# Editing a nanobody against SpoVG

A histidine, able both to stack and to form hydrogen bonds, sat among the nonpolar residues of one strand of the target, the putative septation protein SpoVG from Eubacteriales. The site also took in the adjoining loop and two arginines.

Target sequence: MKVTAKIVAHLSNEGRLKAIATVCLNNEFLITGVRVVECEKGPCVFMPSRKTKSKEYRDICFPITPELHGQIKAAVLGVYHSQGEETVPAE

Starting nanobody: QLQLVESGGGLVQAGGSLRLSCTASGSTNAMGWFRQGPGKEREFVASIDTKSGRTYYVDSVKGRFTISRDNAKNTLYLQMNSLKSEDTAVYYCAAIVVTDDDFEFHWGKGTRVTVSS

Computed backbone of the complex, before any changes:
């Protein structure tokens, strides 16, 4: 399974949400709305979700194998920490 | 509700330039441009973090497009140079507003860009 990720936005804000990303599987399936959230043990990756009638969040899609879960996490956090090759900062 | 108003679209010859503008009615955490070409899905083009000014671009526009923002006017710009026919699309201004540990996308109505050969 080929897994690639891109940062759509880094967010300078007061909350824990730090970035929005996309994940592409095998260059064929694009997952949008992936979040990078600052958690107690460092940044976490959350799949896109929707709010239920009870106001709980449920993932719309998610990996069902530990291998794919690890690939998605590594891909997203890799571009998050590297500032993505798609970034062109003017320092 | 946050409102986004785009302008600056039009017809331009290949190799030409256009500058798109988008004015937001309220605060945002990030702003950006997406586009939808004929028969295609809406795709990410560029974004800018409202505080830091950090920018992101899709590979196909790097070196040709520049995103920027005027904080005083709450206005987002996209300078598009060296335009190609594949850049033909409706360009949508987008804003990201952070809500707790989640976010909302807000969209403008779009402005059409047509690149002729």
């Amino acid at each position: 399974m080929k897994v690639t990720a891109k940062i759509v936005a880094h967010l300078s804000n007061e909350g824990r949400l730090k970035a929005i990303a996309t994940v592409c599987l095998n260059n064929e399936f694009l997952i949008t709305g992936v979040r990078v959230v600052e958690c107690e043990k460092g940044p976490c990756v959350f799949m896109p979700s929707r709010k239920t009638k009870s106001k709980e969040y449920r993932d719309i899609c998610f990996p069902i194998t530990p291998e794919l879960h690890g690939q998605i996490k590594a891909a997203v956090l890799g571009v998050y920490h590297s500032q993505g090759e798609e970034t062109v900062p003017a320092e | 509700q946050l409102q986004l108003v785009e302008s600056g679209g039009g017809l331009v010859q290949a190799g030409g330039s256009l500058r798109l503008s988008c004015t937001a009615s309220g605060s945002t955490n990030a702003m950006g441009w997406f586009r939808q070409g004929p028969g295609k899905e809406r795709e990410f083009v560029a974004s800018i973090d409202t505080k830091s000014g950090r920018t992101y671009y899709v590979d196909s526009v790097k070196g040709r497009f520049t995103i920027s923002r005027d904080n005083a006017k709450n206005t987002l710009y996209l300078q598009m140079n060296s335009l190609k026919s594949e850049d033909t699309a409706v360009y949508y201004c987008a804003a990201i507003v952070v809500t707790d540990d989640d976010f909302e996308f807000h969209w403008g109505k779009g402005t059409r860009v047509t690149v002729s050969s």

All structures here were modeled, so every effect on binding is a prediction rather than a measurement. Numbering runs sequentially along each chain, not by an antibody scheme.

The histidine, target H10, initially touched binder D49, R54 and Y56. Each mutant was made from, and compared with, the best design so far, called the template.

## 1. F103W

Binder F103, in the third binding loop (CDR3), lay against target L17, I20, G33 and R35. With tryptophan there, computed binding went down. No reliable pose emerged, but the larger ring may have overfilled the space.

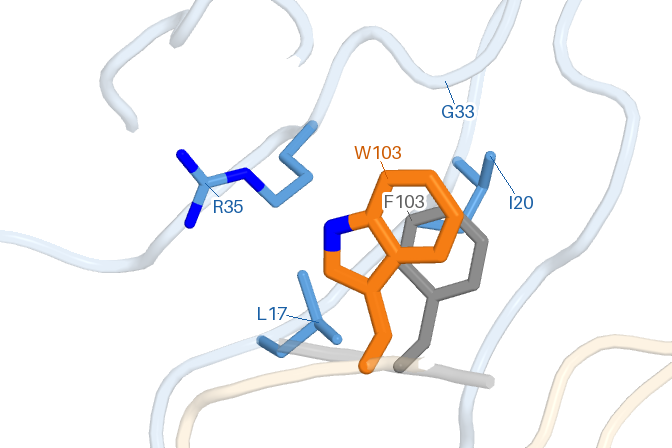
F103W, with the old side chain gray, the new one orange, and target L17, I20, G33 and R35 blue. Each close-up shows one of several predicted models, with close polar atoms joined by dashes; the text counts only contacts that most of the models share.

## 2. D49T

Threonine replaced binder D49, a CDR2 residue that touched target H10 and S12 and hydrogen-bonded to the backbone and side chain of S12. The calculation disfavored this mutant and could not place it confidently. Threonine can hydrogen-bond, so its branched shape was a possible cause.

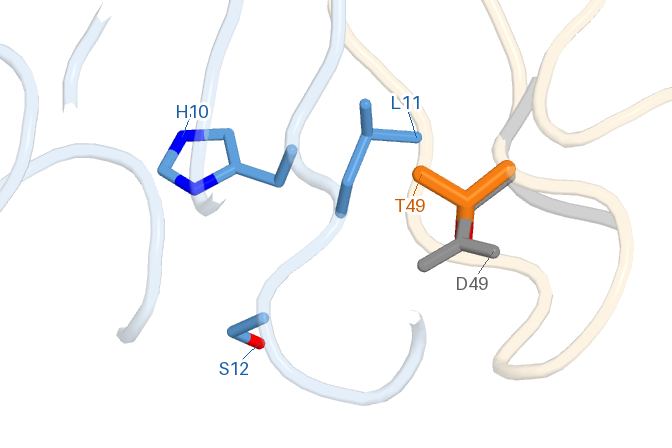
D49T beside target H10, L11 and S12.

## 3. D49E

Glutamate kept the charge of binder D49 while lengthening the side chain that met target H10 and S12. The result was a predicted loss, with no dependable structure. The extra carbon perhaps pushed the carboxylate past its partners.

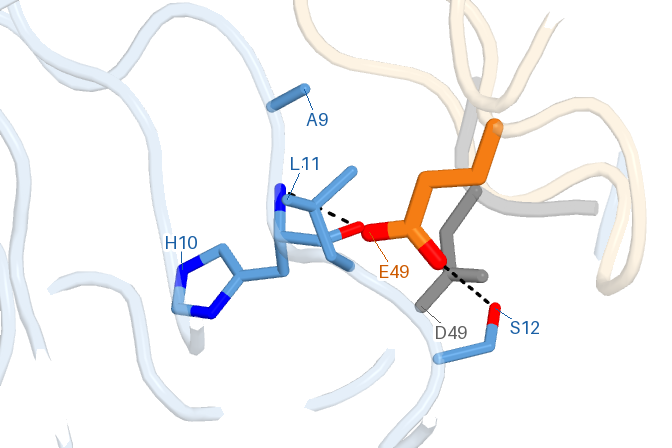
D49E with target A9, H10, L11 and S12.

## 4. R54K

Binder R54, in CDR2, rested against target H10, Q83 and T87 before becoming lysine. Computed binding was about unchanged, and the template stayed. Lysine only grazed target Q83 and G84, suggesting that arginine's particular contacts mattered little in this template.

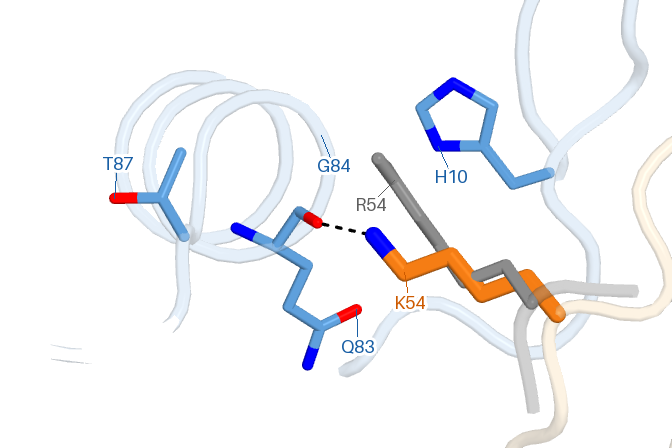
R54K with target H10, Q83, G84 and T87.

## 5. N29F

In CDR1, binder N29 only brushed target L11 and N13. Changing it to phenylalanine made the nanobody less likely to bind, by the model. The pose was uncertain, though a bulky ring may have crowded the target loop.

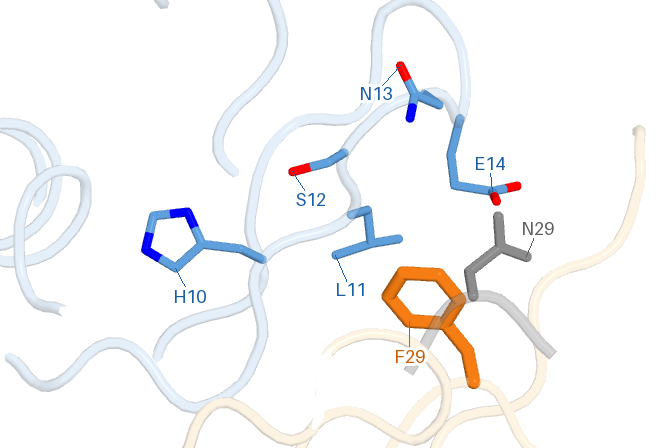
N29F beside the target stretch from H10 to E14.

## 6. F103V

Valine replaced the binder ring that lay against target L17, I20, G33 and R35. This mutant scored below the template and gave no trustworthy pose. Together with F103W, it suggested that the patch suited phenylalanine's size and shape.

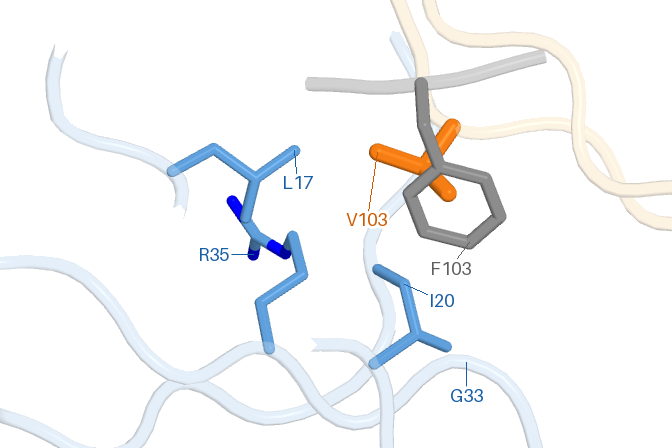
F103V with target L17, I20, G33 and R35.

## 7. D49I

Binder D49, the hydrogen-bonding partner of target S12, became isoleucine. Computed binding fell. The new contacts could not be established, but a branched hydrocarbon would probably leave the polar groups of S12 unsatisfied.

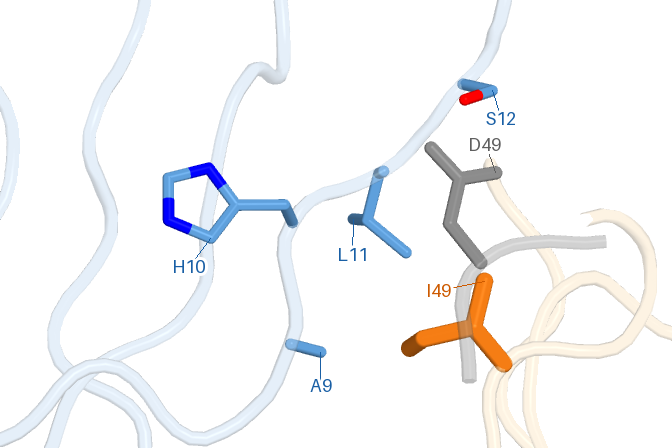
D49I near target A9, H10, L11 and S12.

## 8. I96Q

Early in CDR3, binder I96 made glancing contact with target A9, L11 and I20. Glutamine there brought a predicted loss and no convincing pose. A polar amide was plausibly a poor match for those nonpolar neighbors.

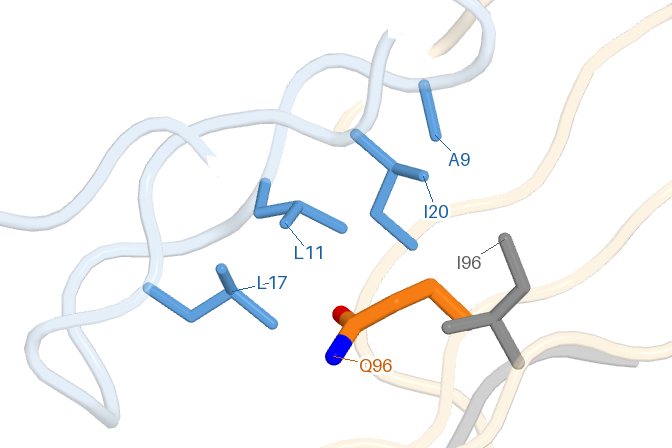
I96Q with target A9, L11, L17 and I20.

## 9. S52Y

Tyrosine replaced binder S52, a CDR2 residue just within reach of target S12. The edit was disfavored by the calculation. With no reliable structure to inspect, crowding by the ring remained a guess.

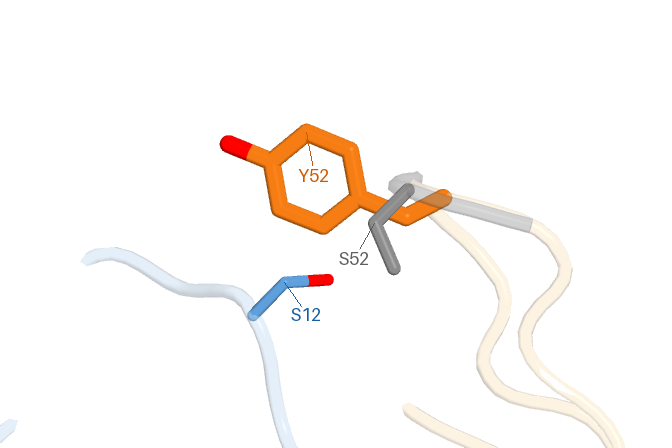
S52Y beside target S12.

## 10. D49S

Serine shortened binder D49 and removed its charge next to target H10 and S12. Computed binding rose sharply, and this mutant became the template.

Binder S49 still touched H10 and hydrogen-bonded to both the backbone and side chain of S12. Elsewhere, binder N29 gained hydrogen bonds to the S12 backbone, and binder S47 met target A9. A small, unbranched hydroxyl side chain probably let the target loop settle closer, which threonine's extra methyl may have prevented.

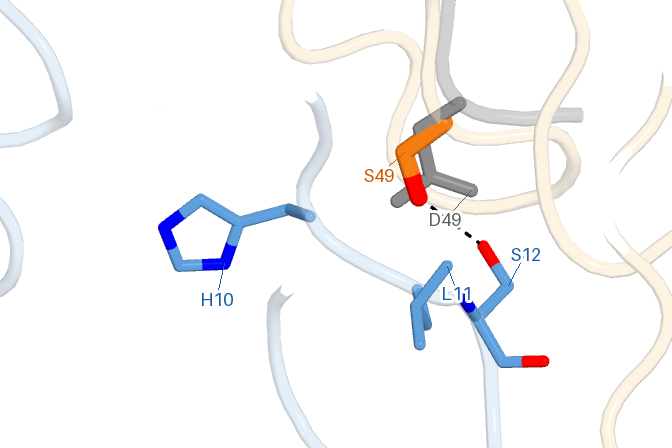
D49S with target H10, L11 and S12.

## 11. S52N

Binder S52, still in light contact with target S12, became asparagine. The mutant scored below the new template. N52 only skimmed target H10 and S12, while binder S49 lost its packing against H10. As with tyrosine, added bulk may have disturbed the local fit.

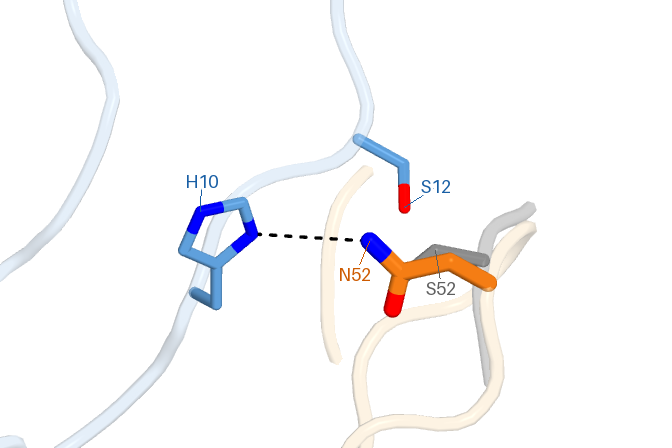
S52N near target H10 and S12.

## 12. R54N

In this template, binder R54 hydrogen-bonded to target H10 and leaned on H10 and Q83. Substituting asparagine caused a large predicted loss and left the pose unresolved. Since lysine had been tolerated, albeit in the earlier template, length or positive charge seemed to matter.

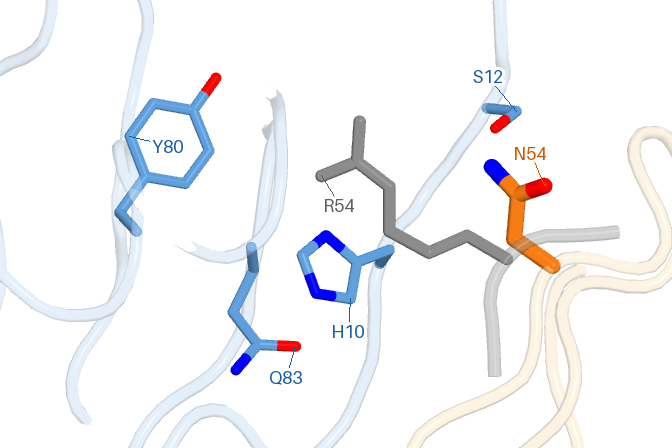
R54N with target H10, S12, Y80 and Q83.

## 13. D102Y

Tyrosine replaced binder D102, which reached from CDR3 to touch and hydrogen-bond with target Y57. By the model, this mutant was far more likely to bind, and it became the template, retaining D49S.

Y102 gave up the hydrogen bond but lay against target R35, S49 and Y57, and binder F103 picked up contact with target G33. The broad ring likely covered this surface better than a short carboxylate, since aromatic faces pair well with both arginine and tyrosine.

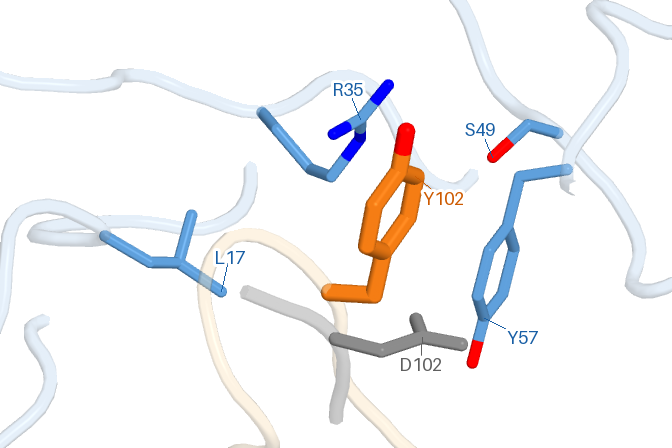
D102Y with target L17, R35, S49 and Y57.

## 14. D101Y

The neighboring binder residue, D101, formed a salt bridge with target R16 and a backbone hydrogen bond to target R35. With tyrosine in its place, computed binding dropped steeply.

Y101 kept the backbone bond and touched target R16, V37 and F46, but the salt bridge vanished. Binder N29 also lost its contacts with target L11 and S12. The added packing apparently could not repay these losses.

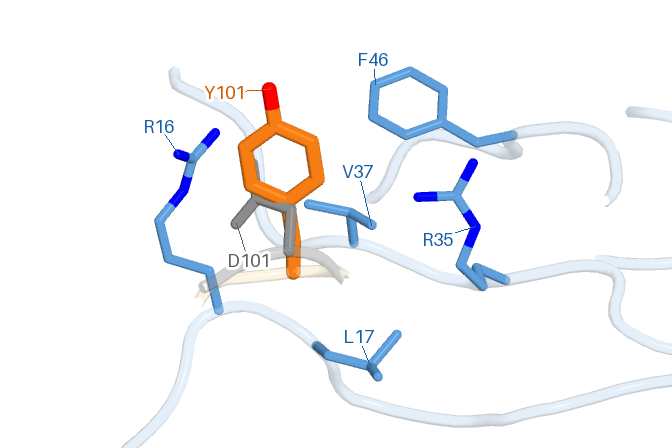
D101Y with target R16, L17, R35, V37 and F46.

## 15. Y102R

Binder Y102, lying against target R35, S49 and Y57, became arginine. The calculation strongly disfavored the edit. R102 still touched R35 and Y57 and hydrogen-bonded to target S49, but it brought positive charge close to R35. Repulsion was a likely cause, although the same binder N29 contacts disappeared too.

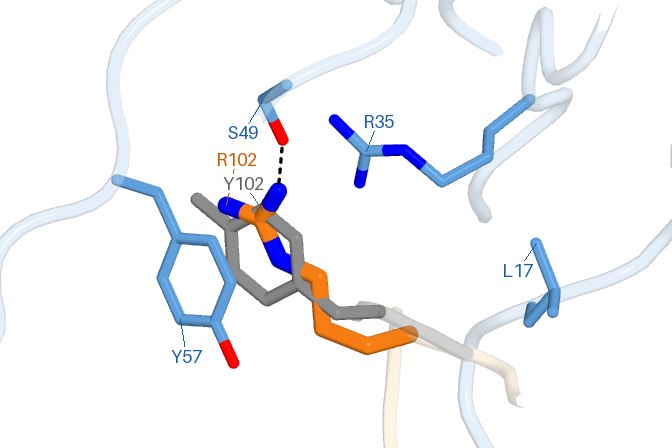
Y102R beside target L17, R35, S49 and Y57.

## 16. V98I

Isoleucine added one carbon to binder V98, which touched target N13 and L17 from CDR3. A large predicted loss followed. I98 kept L17 but exchanged N13 for L11, and binder N29 again let go of target L11 and S12. The extra bulk may have displaced N29, though that loss was not specific to this edit.

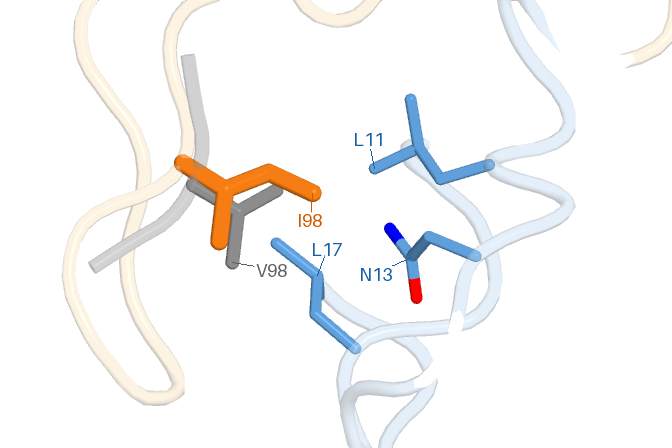
V98I with target L11, N13 and L17.

## 17. S49N

Asparagine replaced binder S49, which by now hydrogen-bonded to the backbones of target H10 and S12 and to the S12 side chain. The mutant scored far below the template. N49 kept only the H10 bond, and binder N29 lost its contacts once more. A new hydrogen bond from binder Y56 to H10 evidently did not compensate. Of the residues tried here, serine alone seemed small enough for the closer fit.

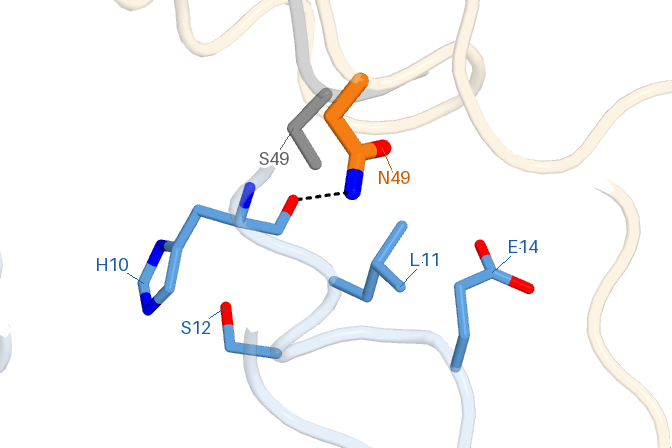
S49N with target H10, L11, S12 and E14.

## What this target wants from a binder

The best design carried D49S and D102Y, with a large predicted gain over the start.

Final nanobody: QLQLVESGGGLVQAGGSLRLSCTASGSTNAMGWFRQGPGKEREFVASISTKSGRTYYVDSVKGRFTISRDNAKNTLYLQMNSLKSEDTAVYYCAAIVVTDDYFEFHWGKGTRVTVSS

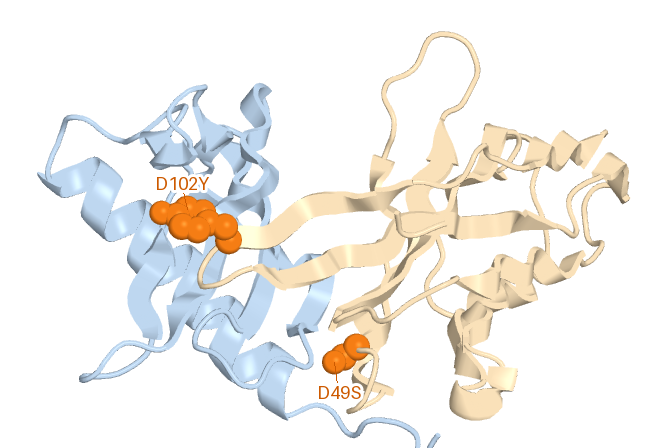
The final complex, with the target pale blue, the binder pale orange, and the side chains changed by D49S and D102Y as orange spheres.

Around target H10 and S12, the predictions favored a close polar fit: serine at binder positions 49 and 52, asparagine at 29, and a long, positive side chain at 54. Binder F44, S47 and Y56 lined the adjoining target strand but were never edited.

In CDR3, they favored aspartate at 101 opposite target R16, tyrosine at 102 against target R35 and Y57, and phenylalanine at 103 over target L17 and I20. Nonpolar binder I96 and V98 completed that surface.

The calculations argued against extra bulk at binder positions 29, 49, 52 and 98, a short neutral residue at 54, and a polar one at 96. They also disfavored losing the negative charge at 101, placing a positive one at 102, or resizing the side chain at 103.